Designing a Minibinder for the Bacterial ATP Synthase Epsilon Chain

A phenylalanine on a beta strand lies at the heart of the site, among aliphatic side chains and prolines, with charged residues toward the rim. The target is the epsilon chain of bacterial ATP synthase, and the binder has 65 residues in three helices. All structures and outcomes here come from computation, with nothing measured experimentally.

Target sequence: MTDRFLLSVLTPDTKIFDGSVDHVAVSGDQGEFGVLPGHYPYITAVRPGALSLETKDGKQVWAVGPGFAQVAAEKVSIVVSSCRPVADIDVEASKQALAQAEKVLLDASPGDSEYADAEIEAAIALGEIVAAERLQG

Starting binder: MDYKKEFIKLYVKIALYYDLFNDDGKYSEEEHEELGIKLVSDFTEEQLIEQYRNALRIIKLIEKQ

Every substitution is in the binder. Each mutant is made from, and compared with, the best design so far, called the parent sequence.

Problem 1. What does Lys38→Ile, in helix 2, do to predicted binding?

Solution. It stays about level, so the parent sequence is retained. Lys38 only grazes target Pro41, and isoleucine finds no steady partner. There seems to be little here to lose.

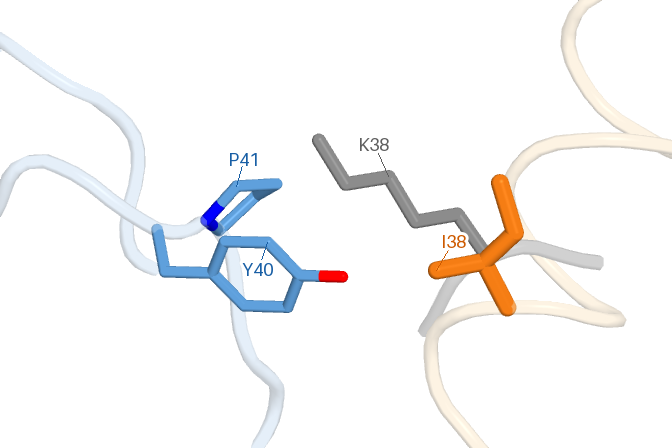
Lys38→Ile near target Tyr40 and Pro41, with the old side chain gray, the new one orange and target residues blue, as in all close-ups. Dashes in these pictures mark polar contacts in a single prediction; a bond that most other predictions lack is treated as absent in the text.

Problem 2. How does Ile62→Pro/Gln65→Arg, in helix 3 and its tail, compare?

Solution. The mutant is predicted to bind worse and is dropped. In the parent sequence, both residues rest against target Pro12, and Gln65 also hydrogen-bonds to target Asp13. The mutant cannot be placed reliably, so its contacts are unknown. Proline may disrupt the helix, but the arginine could also contribute.

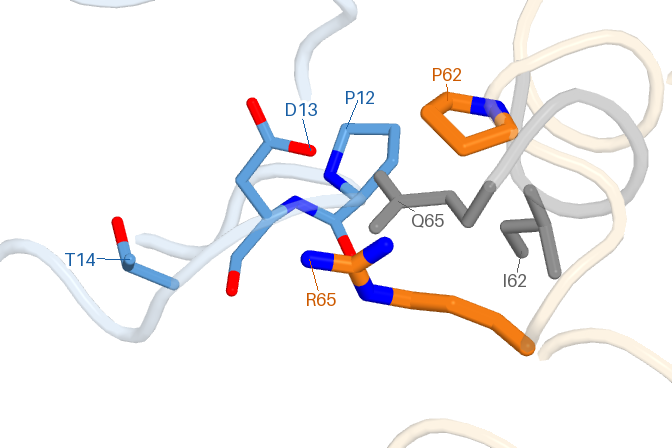
Ile62→Pro/Gln65→Arg laid onto the earlier pose, beside target Pro12, Asp13 and Thr14.

Problem 3. What follows from Tyr11→Leu/Asp23→Phe, in helix 1 and the next loop?

Solution. Computed binding goes down, and neither substitution is kept. Leu11 still meets target Ile43 and adds Phe68, but lacks tyrosine's hydrogen bond to target Gln70. Phe23 gives up aspartate's bond to the target Ala73 backbone and gains nothing steady. Binder Asn54 also loses its bond to the target Gly67 backbone. The missing polar contacts probably matter, though neither substitution is tested alone.

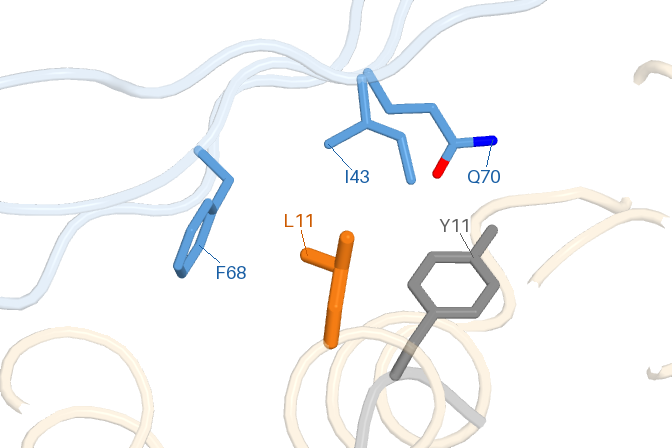
Tyr11→Leu beside target Ile43, Phe68 and Gln70.

Problem 4. How does Gln51→Leu, in helix 3, fare?

Solution. It scores far above the parent sequence and replaces it. Both side chains lie against target Ala45, but leucine probably suits this nonpolar patch better, since burying an unpaired amide is costly. Binder Phe43 now reaches target Ile43, and binder Asn54 gains a hydrogen bond to the target Val46 backbone, while binder Gln65 packs less against target Asp13.

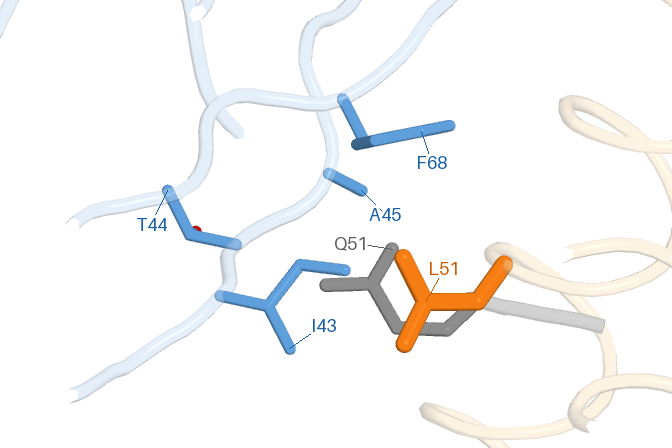
Gln51→Leu among target Ile43, Thr44, Ala45 and Phe68.

Problem 5. What is the effect of Tyr18→Leu/Phe43→Ser/Arg57→Met, in helix 1, a loop and helix 3 respectively?

Solution. This mutant is predicted to bind better and becomes the parent sequence. Leu18 holds on to target Leu10 and Val79 but loses Thr11, including a backbone hydrogen bond. Ser43 only brushes target Ile43. Met57 keeps arginine's contacts with target Pro66 and Ile120 and adds Glu119.

Elsewhere, binder Leu39 forms a backbone-to-backbone hydrogen bond with target Ile43, binder Glu50 meets target Arg47, and binder Leu51 reaches target Thr44. Binder Phe21 leaves target Gln70 and Ala72. The binder may sit more snugly overall, but no single substitution can take the credit.

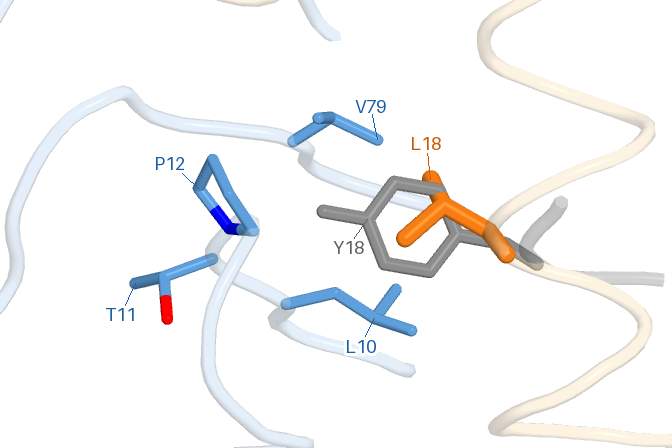
Tyr18→Leu beside target Leu10, Thr11, Pro12 and Val79.

Problem 6. Does Leu18→Met, in helix 1, alter computed binding?

Solution. Hardly, and Leu18 stays. Methionine keeps target Leu10 but loses Val79, while binder Phe21 gains a backbone hydrogen bond to target Lys15. Either nonpolar side chain appears adequate.

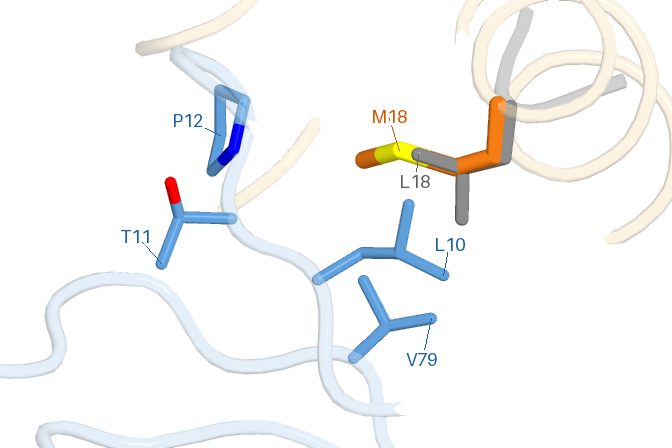
Leu18→Met beside target Leu10, Thr11, Pro12 and Val79.

Problem 7. Where does Ile8→Val/Asn22→Asp, in helix 1 and the following loop, stand?

Solution. It scores level with the parent sequence and is set aside. Position 8 has no lasting target contact in either form. Asn22 hydrogen-bonds to target Lys15, whereas aspartate merely skims it despite their opposite charges. That bond seems dispensable.

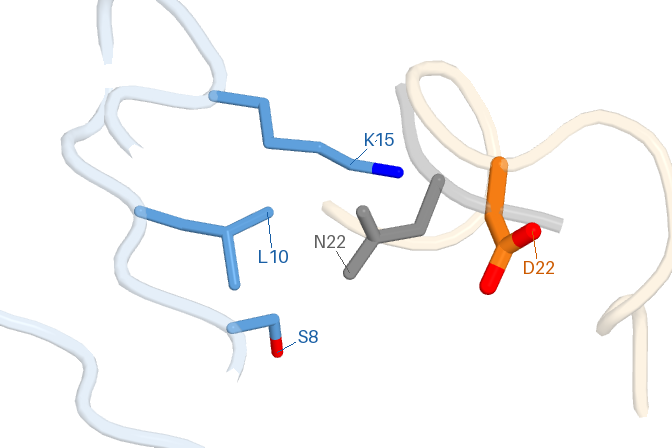
Asn22→Asp near target Ser8, Leu10 and Lys15.

Problem 8. What happens with Ile58→Val, in helix 3?

Solution. Predicted binding is about the same, so Ile58 remains. Isoleucine sits against target Phe68 and Val79, while the shorter valine only lightly touches target Pro12, Pro66, Val79 and Ser81. Binder Phe21 again bonds to target Lys15, which might offset the looser fit.

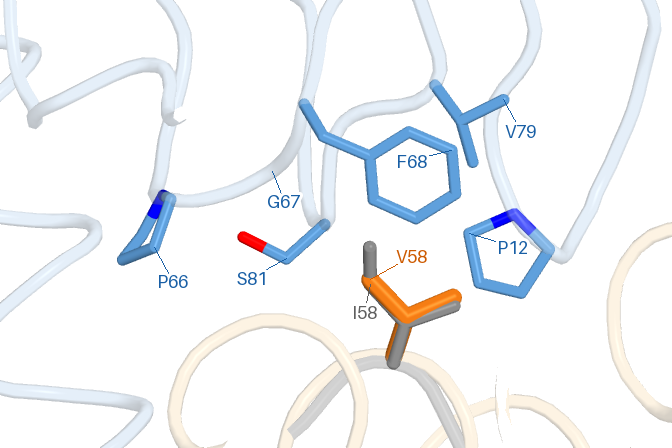
Ile58→Val among target Pro12, Pro66, Gly67, Phe68, Val79 and Ser81.

Problem 9. How does Phe21→Asn/Asp24→Glu, in the loop after helix 1, compare?

Solution. Computed binding goes up, and this mutant is the new parent sequence. Phe21 has only glancing contact with target Pro12, Asp13 and Lys15, whereas Asn21 hydrogen-bonds to target Gln70. Position 24 stays free of steady contacts, but binder Asp23 gains a salt bridge to target Lys75. Polar pairing plausibly serves this loop better than a poorly seated ring, although the two substitutions are not separated.

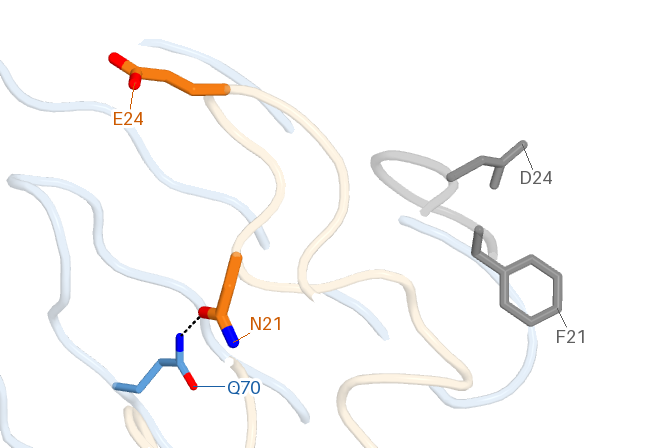
Phe21→Asn/Asp24→Glu near target Gln70, with the old binder laid onto the new pose.

Problem 10. What does Leu51→Ile/Ile62→Ala, both in helix 3, do?

Solution. The mutant scores below the parent sequence and is discarded. Leu51 spans target Ile43, Thr44 and Ala45, but isoleucine, branched closer to the backbone, reaches only Ala45. Ala62 retains just a faint contact with target Pro12. Binder Tyr17 picks up that proline, but binder Tyr11 loses target Ile43 and binder Leu35 loses target Ala72. Thinner packing is the likely cause, arising from either substitution or both.

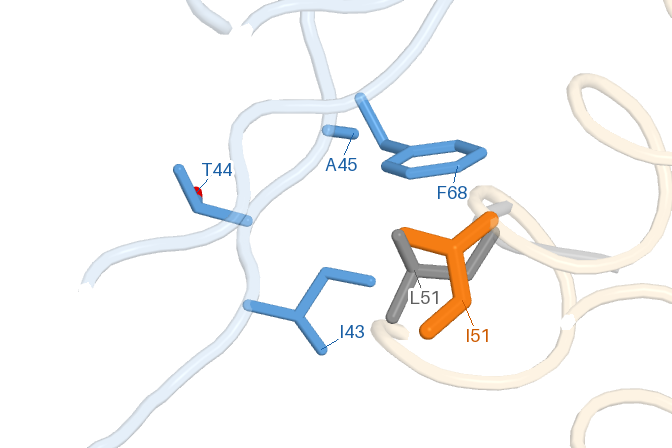
Leu51→Ile among target Ile43, Thr44, Ala45 and Phe68.

Problem 11. How does predicted binding respond to Lys60→Arg, in helix 3?

Solution. It scarcely moves, and Lys60 is kept. Arginine preserves lysine's contacts with target Ala116 and Ile120, adding a hydrogen bond to the target Ser113 backbone and a salt bridge to Asp117. These bring no clear gain, perhaps because water competes for polar groups at the rim.

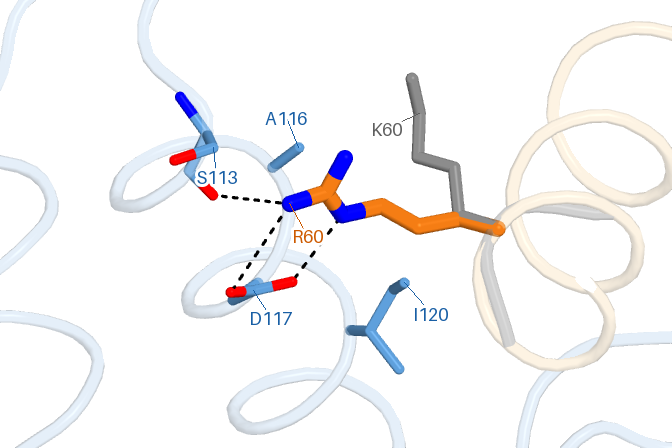
Lys60→Arg beside target Ser113, Ala116, Asp117 and Ile120.

Problem 12. What is the outcome of Gly36→Ala/Lys60→Arg, in helices 2 and 3?

Solution. The mutant ties with the parent sequence and is not adopted. Arg60 repeats its bonds to target Ser113 and Asp117. Alanine generally favors a helix more than glycine does, but neither engages the target steadily at position 36.

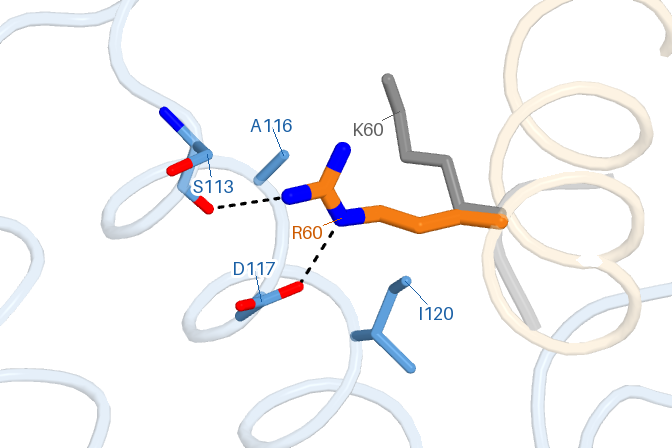
Lys60→Arg in the double mutant, beside target Ser113, Ala116, Asp117 and Ile120.

Problem 13. What comes of the charge reversal Lys38→Glu, in helix 2?

Solution. Computed binding is essentially unchanged, and the parent sequence stands. Glutamate lies more closely against target Pro41 than lysine does, but proline offers no charge to pair with. With isoleucine also tolerated earlier, position 38 appears permissive.

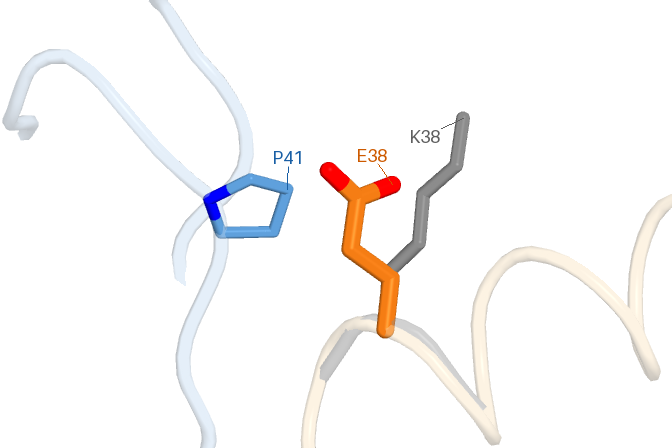
Lys38→Glu next to target Pro41.

Problem 14. How does Leu61→Ile, in helix 3, fare?

Solution. It is predicted to bind about equally well, so Leu61 stays. Both isomers contact target Pro12, Ser81 and Ile120, suggesting that either shape fits. Binder Tyr17, Lys38 and Ile58 gain packing, while binder Lys60 loses target Ile120, with no clear net effect.

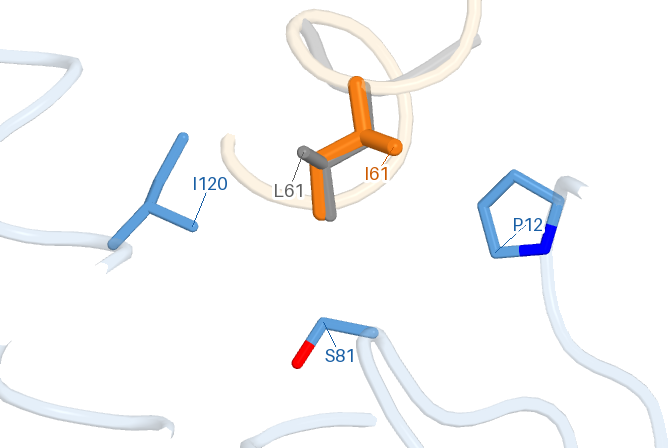
Leu61→Ile among target Pro12, Ser81 and Ile120.

Problem 15. What does Lys64→Gln, near the end of helix 3, do to predicted binding?

Solution. Very little, and it is not carried forward. The salt bridge to target Asp117 becomes a hydrogen bond. A neutral donor apparently serves as well as a positive charge here.

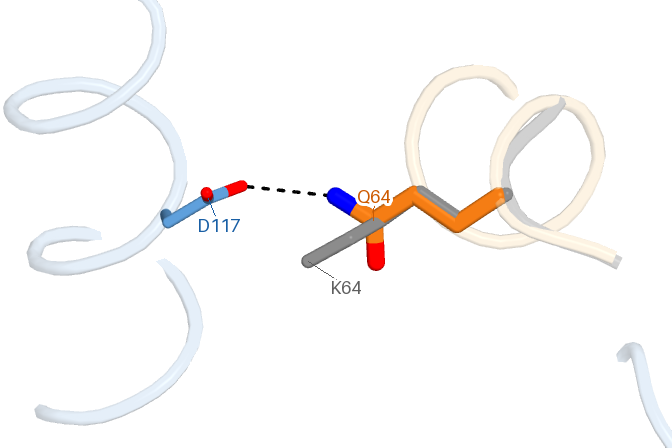
Lys64→Gln beside target Asp117.

Problem 16. Where does Val40→Thr, in helix 2, rank?

Solution. It scores alongside the parent sequence, which is retained. These similarly shaped side chains both just graze target Ile43, so the hydroxyl probably matters little. Binder Ile58 gains target Ser81, and binder Leu35 loses target Ala72.

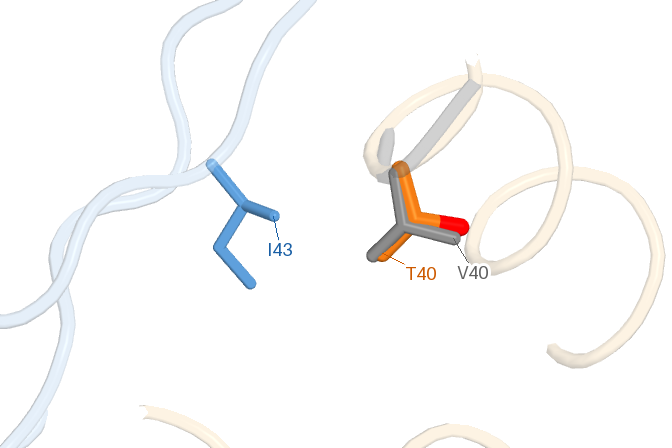
Val40→Thr near target Ile43.

Problem 17. What is the effect of Ala55→Gly, within helix 3?

Solution. Computed binding holds steady, and Ala55 remains. Neither residue has a stable target contact, though binder Ile58 shifts from target Phe68 toward Val80 and Ser81. Glycine's usual cost to a helix is not apparent in this result.

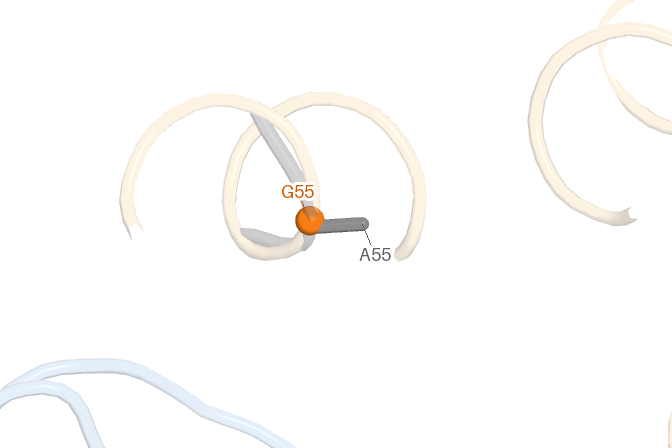
Ala55→Gly, with no target residue close enough to be drawn.

Problem 18. How does Asp42→Gly/Lys60→Arg/Lys64→Gln, in a loop and helix 3, compare?

Solution. Predicted binding is comparable, and the parent sequence is kept. Position 42 has no steady partner before or after. Arg60 again bonds to target Ser113 and Asp117, and Gln64 trades lysine's salt bridge with Asp117 for a hydrogen bond. Each makes little difference alone, and the same holds in this combination.

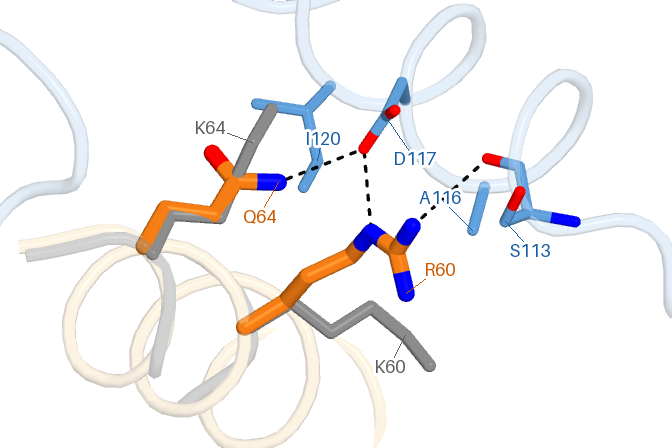
Lys60→Arg/Lys64→Gln beside target Ser113, Ala116, Asp117 and Ile120.

The best design is the mutant from Problem 9, which carries Tyr18→Leu/Phe21→Asn/Asp24→Glu/Phe43→Ser/Gln51→Leu/Arg57→Met. It is predicted to bind far better than the starting binder, with a confidently modelled interface.

Final binder: MDYKKEFIKLYVKIALYLDLNNDEGKYSEEEHEELGIKLVSDSTEEQLIELYRNALMIIKLIEKQ

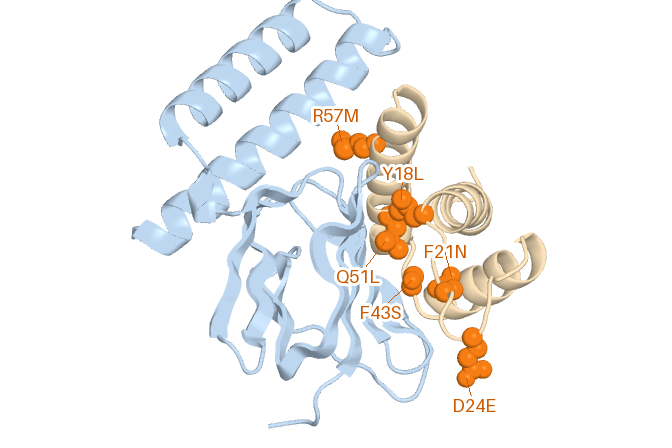
The final complex, with the target pale blue, the binder pale orange and side chains that differ from the start as orange spheres.

The predictions favor nonpolar coverage of the target's strands. The clearest preference is for leucine over glutamine at binder position 51, facing target Ile43, Thr44 and Ala45. Binder Phe7, Tyr11 and Leu39 also gather around target Ile43, while binder Ile14, Leu18, Leu20 and Ile58 cover target Phe68, Leu10 and Val79. Binder Met57, Leu61 and Ile62 extend this surface over target Pro66, Ile120 and Pro12. Similar nonpolar side chains are tolerated at positions 18, 58 and 61.

Around that core, the favored design places polar partners: binder Tyr11 and Asn21 for target Gln70, binder Asn54 for the target Val46 and Gly67 backbone, binder Asp23 for target Lys75, and binder Glu50 for target Arg47. Near target Asp117, lysine or arginine serves at binder position 60, and lysine or glutamine at 64, with no predicted reward for extra bonds.

The predictions argue against proline at 62 with arginine at 65, against replacing Tyr11 and Asp23 together with nonpolar residues, and against isoleucine at 51 with alanine at 62. Each of these warnings applies to the pair, since its members are never tested apart.